Designing a minibinder against a Lactobacillaceae N-acetyltransferase domain-containing protein

Target sequence: MIKLRQFKTEDLALFWETAYSDPQAEWTKWNGPYFKDVLPKKDDFINNIGPERFVNNMNRRVILYDGQIIGSVSAYFEDGQLKSWLEVGIVIYQQATWQQEIGTRALSMWLEILFEQYDNLPHIGLTTWSGNKAMIRVSEKLDLKLEGQIRQVRWWQGQYWDSMKYGILRNEMTPISPSGKIEL

Starting binder: MSETTQKVMLAFQNAFDEARHAGKDLSFSQFKKILEKIMDEEGASPEDREEAIAQFKEMMEFKGIEEDDN

In silico complex, binder last:
Amino acid sequence: MIKLRQFKTEDLALFWETAYSDPQAEWTKWNGPYFKDVLPKKDDFINNIGPERFVNNMNRRVILYDGQIIGSVSAYFEDGQLKSWLEVGIVIYQQATWQQEIGTRALSMWLEILFEQYDNLPHIGLTTWSGNKAMIRVSEKLDLKLEGQIRQVRWWQGQYWDSMKYGILRNEMTPISPSGKIEL
Amino acid sequence: MSETTQKVMLAFQNAFDEARHAGKDLSFSQFKKILEKIMDEEGASPEDREEAIAQFKEMMEFKGIEEDDN
């Protein structure tokens, strides 16, 4: 069973162990090559970053699968102080064998929560890049509209990549069933 | 702007987007460390590095990420 809840102080040690303790973890290969060099140290996360940025933050939730911490969801304003363009992010720290269905389900739940939290926003977006095939597939499974493919505006591993911008309107949302599956 | 600086900044923009998507609240210093690694990988000259750092600072100001002195 997938649950999303706000971070509590009690979560910080286990979340750090799950997310940041192994710089060679498989998920670091999906988030670009540089994140292993900027992973927070345990004490800094527990005492500073976690309490300041994670605990009681309405724009972050821990992802629980059968009571186990597996990742997090987040939201941020792409347009900064205008606060009209909310975007979402997700990271799952378990192996890719947790499959895109868990990510799809968690993001679906998160979109519903965010539309409730931000009742004046008609749109929520997601930016990824053309090399992130997992996130593109999740976006397609959620029926997010591809609102823009800005060709060759990203660079990585000696080649150009596209910025991929997805979005969904409030009136396009499909309610989540009690069984945790997305209903049409 | 040189081709090298452009590629450095496009790579940095990709890393920045991915950090936000992953919910990482990286500091100014942590983002600068990422920029330094990108400049090393792209073989940036001293002149290219100076230009890229200037653009990085403008981007951080626009995004509201304050410089830290760590």

Every structure here is computed rather than measured, so each effect on binding is a prediction.

Problem: With the starting binder as the template, what does the swap Q30L in helix 2 do?

Solution: The modelled interface deteriorates sharply. Q30 rests against target V38 and hydrogen-bonds to its backbone. Leucine's side chain cannot make that bond, a possible cause, though the mutant cannot be placed reliably.

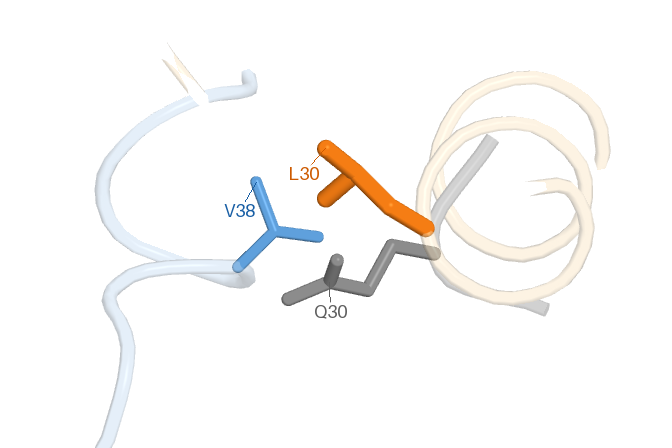
Q30L near target V38, overlaid on the template's pose, with the old side chain gray, the new one orange and target residues blue. These views use one predicted model apiece and draw its polar contacts as dashes; only those that persist from model to model count as bonds in the text.

Problem: How does the template respond to N14L/K33Y, in helices 1 and 2?

Solution: The modelled interface deteriorates greatly. N14 lies against target W129 and R154, and K33 hydrogen-bonds to the backbone of target D37. Both positions become more hydrophobic, but with no trustworthy pose, neither swap can be singled out.

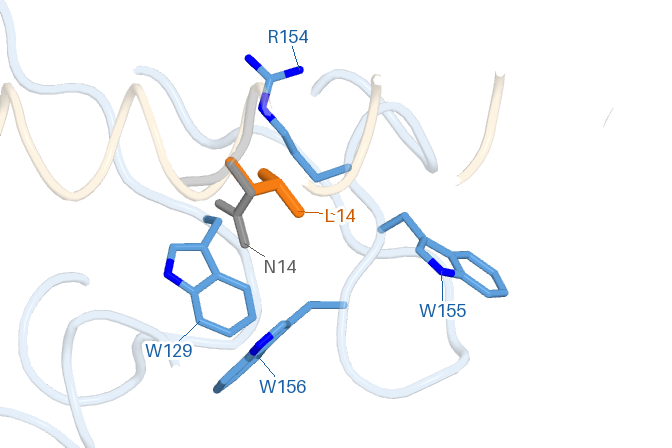
N14L on the template's pose, beside target W129, R154, W155 and W156.

Problem: What follows from A11S/D17N in helix 1?

Solution: A large deterioration follows in the model. S11 keeps alanine's contact with target W155, but neutral N17 gives up the salt bridge to target R154 and only grazes it. Binder H21 also loses target L126. The missing charge is a likely cause, though it is not tested alone.

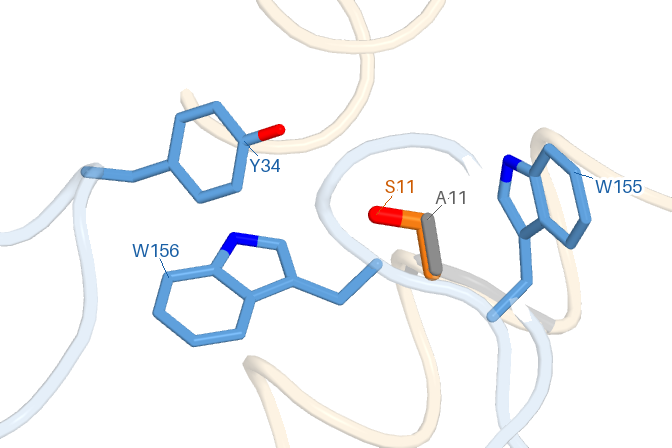
A11S with target Y34, W155 and W156.

Problem: What happens with N14R in helix 1?

Solution: The modelled interface deteriorates severely, and no dependable pose emerges. A long, positive side chain may fit poorly where asparagine meets target W129 and the equally positive R154.

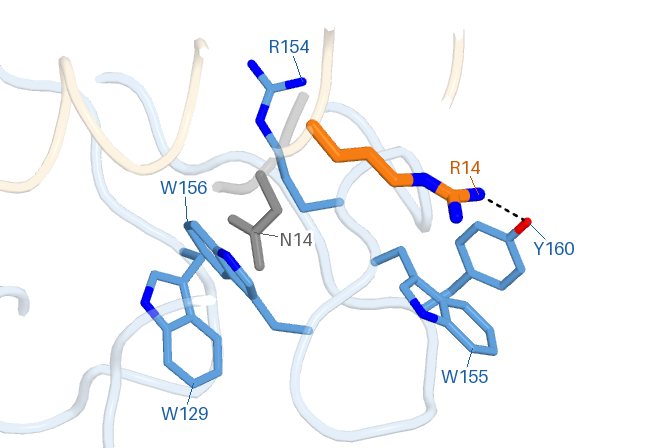
N14R among target W129, R154, W155, W156 and Y160.

Problem: How does R20W, late in helix 1, fare?

Solution: It makes the modelled interface deteriorate steeply. Tryptophan touches target Y76 as arginine does, and binder L26 gains target F35. However, neighbouring H21 moves its backbone hydrogen bond from target I90 to G89 and trades packing against target G89 and L126 for T127. The bulky ring may be unsettling its neighbour.

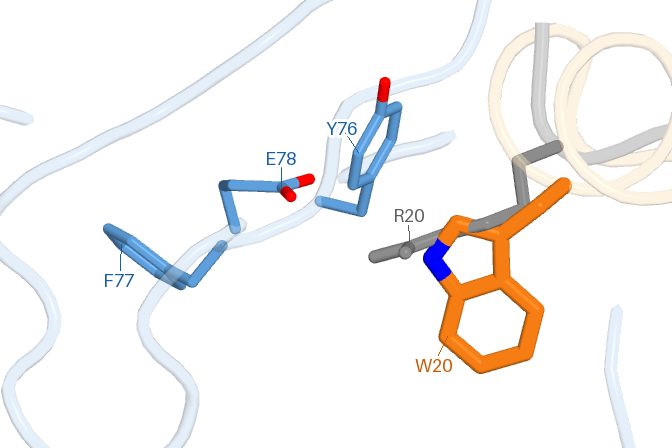
R20W beside target Y76, F77 and E78.

Problem: What is the effect of H21D/I34L, in helices 1 and 2?

Solution: The modelled interface deteriorates drastically, leaving the binder's placement uncertain. In the template, H21 nestles against target G89, L126 and M135 and bonds backbone to backbone with target I90, while I34 meets target Y34, F35 and V38. A charged aspartate plausibly suits H21's largely nonpolar surroundings poorly, but leucine's different branching could also matter.

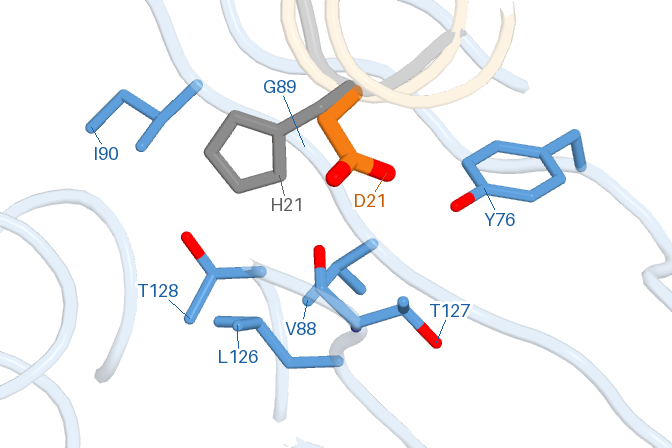
H21D on the template's pose, near target G89, I90, L126 and T127.

Problem: What does Q30T/K33R do in helix 2?

Solution: This mutant's modelled interface deteriorates greatly, with no reliable pose. Q30 and K33 hydrogen-bond to the target backbone at V38 and D37, respectively. Threonine may be too short to replace glutamine, which would fit the Q30L result, although arginine's share is unknown.

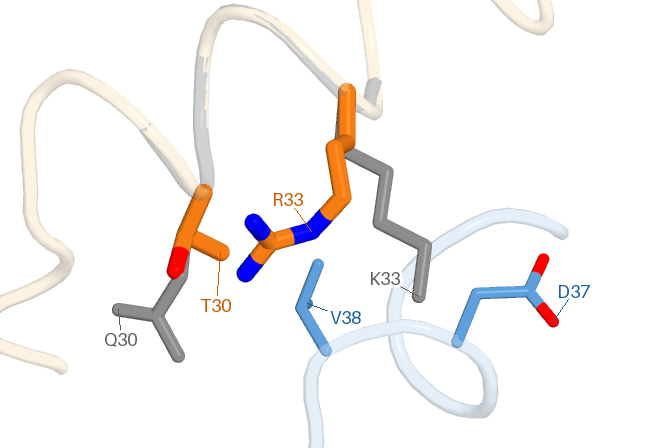
Q30T/K33R on the template's pose, with target D37 and V38.

Problem: Where does K7Q/A11M, early in helix 1, lead?

Solution: It leads to a sharp deterioration of the modelled interface. K7 and A11 both lean on target W155, which their replacements scarcely reach, and M11 only brushes target Y34. Binder L10 loses target V153, R154 and Y160, and gains elsewhere, including a salt bridge from binder D25 to target R53, do not compensate. Methionine may be too large to let the helix lie close.

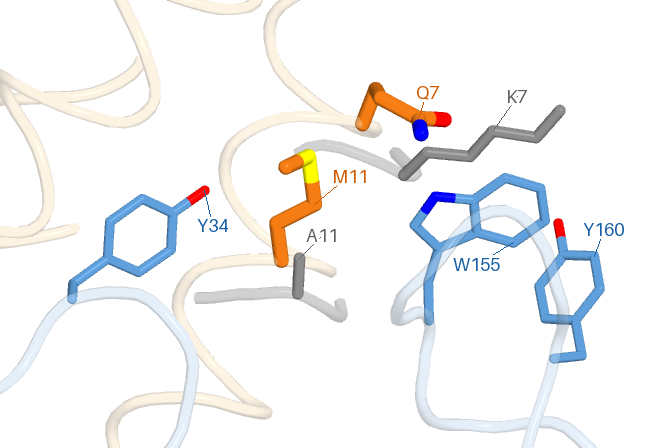
K7Q/A11M with target Y34, W155 and Y160.

Problem: What comes of Q13R/I34V, in helices 1 and 2?

Solution: The modelled interface improves, and this mutant becomes the template. The smaller V34 retains isoleucine's contacts with target Y34, F35 and V38, while binder L26 gains target F35. R13 still touches target R154 but exchanges a hydrogen bond for a close approach of like charges. Binder K24 loses target W27, and binder K33 its bond to target D37. These contacts do not readily explain the gain.

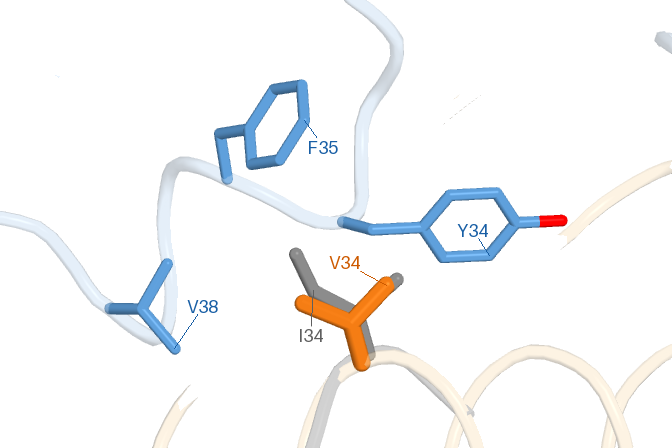
I34V against target Y34, F35 and V38.

Problem: On this template, what does D25L do in the loop between helices 1 and 2?

Solution: The modelled interface holds about steady, and the template keeps D25. Aspartate contacts target R53, with a backbone hydrogen bond, and forms a salt bridge with target R60. Leucine instead lies against target R53, F54 and R60, so added packing may offset the lost polar bonds.

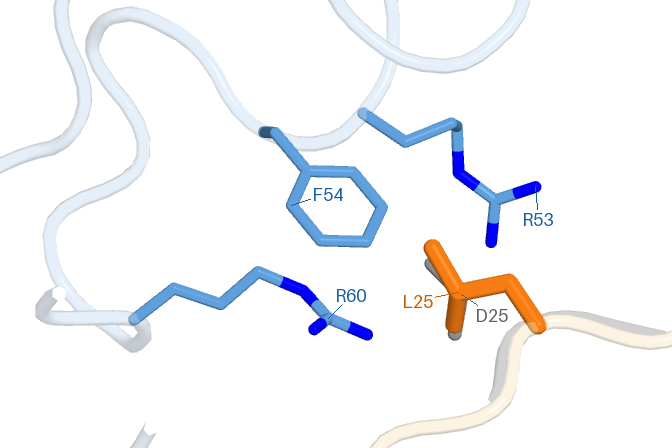
D25L with target R53, F54 and R60.

Problem: How does A19S in helix 1 compare with the template?

Solution: The modelled interface is essentially unchanged, and the swap is not kept. Both small side chains touch target F35, and binder K24 regains target W27. The hydroxyl seems tolerated without being useful.

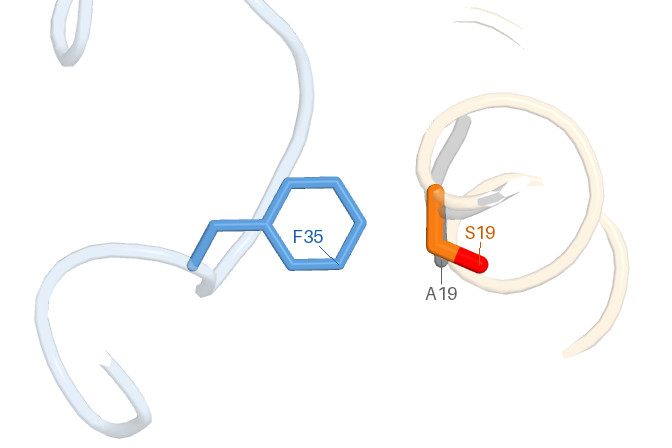
A19S beside target F35.

Problem: What results from E18F/R20W, two aromatic swaps in helix 1?

Solution: The modelled interface deteriorates. F18 replaces glutamate's hydrogen bond to target W129 with packing across target N31, G32, P33, W129, R154 and W156. W20 stays on target Y76 and hydrogen-bonds to target E78 instead of the F77 backbone. The binder shifts: its N14 gains target W155, but its K7 loses that residue and its L10 loses target V153 and R154. The extra local packing seems to cost contacts further along the helix.

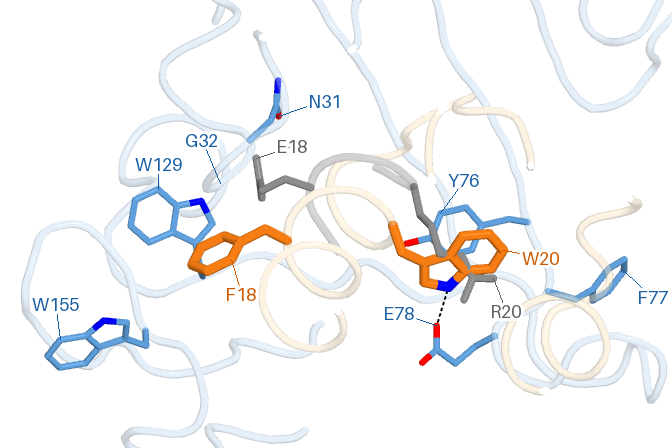
E18F/R20W with target N31, G32, Y76, F77, E78, W129 and W155.

Problem: What does H21Y do near the end of helix 1?

Solution: Here the modelled interface deteriorates. Tyrosine keeps the backbone bond to target I90 and touches target I90 and M135, but loses histidine's contacts with target G89 and L126. Although binder K24 and K33 recover their starting contacts, the larger ring appears to fit this site less well.

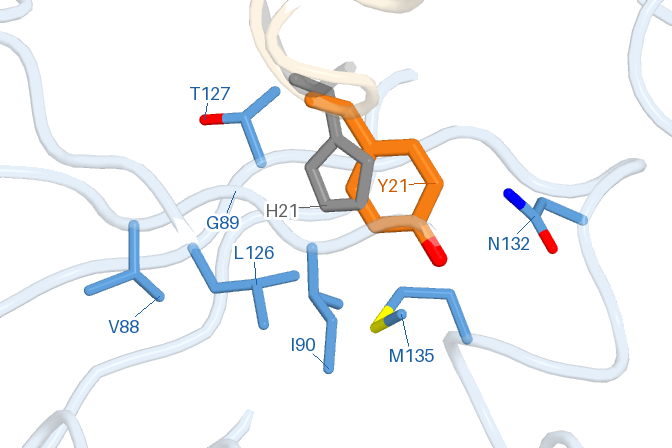
H21Y among target G89, I90, L126, T127 and M135.

Problem: How does K24M/E41D, in the loop and helix 2, turn out?

Solution: The modelled interface improves, and both swaps join the template. K24 touches only target F35, whereas M24 also reaches target V38 and L39, a nonpolar patch suited to methionine. The shorter D41 keeps the hydrogen bond to target Y34 but not the packing. Binder R13's charge no longer crowds target R154, binder E18 trades its bond to target W129 for contact with target N31, and binder V34 loses target F35. Methionine's packing could explain the gain, but neither swap is tested separately.

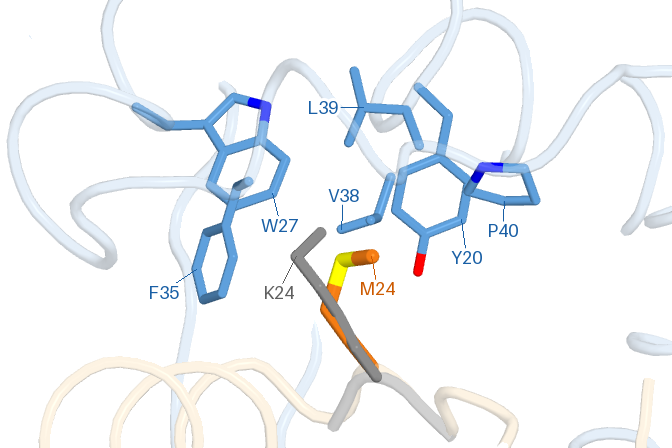
K24M with target W27, F35, V38 and L39.

Problem: What is the outcome of N14H in helix 1?

Solution: The modelled interface improves, so the swap is kept. Histidine preserves asparagine's contacts with target W129 and R154, adds target P33 and W156, and hydrogen-bonds to R154. Binder L10 gains a backbone bond with target W155 and binder A15 meets target P33, though binder D25 loses its salt bridge to target R60. A compact polar ring may supply both packing and bonding, where arginine brings length and charge, and leucine, tried only in a pair, offers no side-chain hydrogen bond.

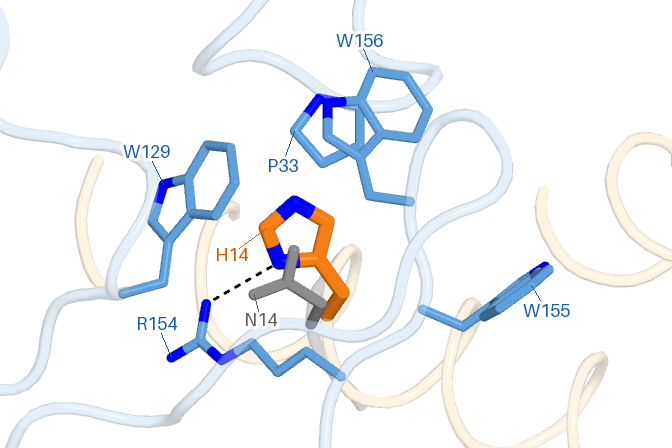
N14H among target P33, W129, R154, W155 and W156.

The best design overall carries Q13R/N14H/K24M/I34V/E41D, and its confidently modelled interface improves greatly on the starting one.

Final binder: MSETTQKVMLAFRHAFDEARHAGMDLSFSQFKKVLEKIMDDEGASPEDREEAIAQFKEMMEFKGIEEDDN

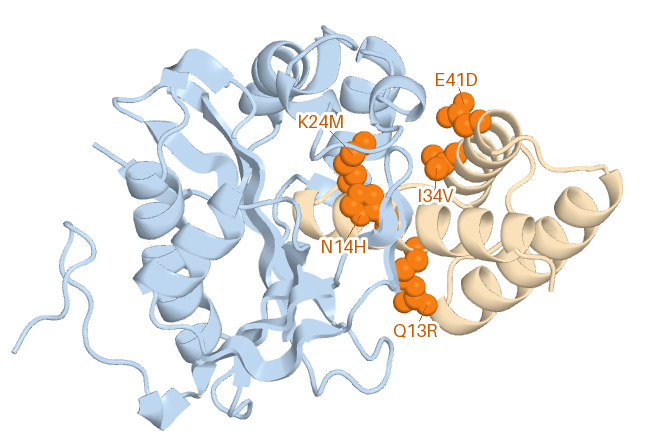
The final complex, with the target pale blue, the binder pale orange and side chains that differ from the start as orange spheres.

The predictions favor a binder whose first helix lies close along target R154 and W155, using K7, a nonpolar L10, a small A11, a compact polar H14 and an acidic D17. Further along, they favor keeping E18 by target W129, a small residue at position 19, R20 on target Y76, and H21 against target G89, L126 and M135.

In the loop and second helix, the favored design sets nonpolar M24, L26, V34 and I38 against the patch formed by target W27, Y34, F35 and V38. Polar binder residues surround them: Q30 and K33 bond to the target backbone, K37 pairs with target D37, and D41 and E42 bond to target Y34 and W155, respectively. Binder position 25 accepts either aspartate or leucine.

The predictions argue against arginine at binder position 14, tryptophan at 20, tyrosine at 21 and leucine at 30. Less certainly, since the evidence comes from paired swaps, they also discourage added bulk at 11 or 18, a negative charge at 21 and removal of the charge at 17.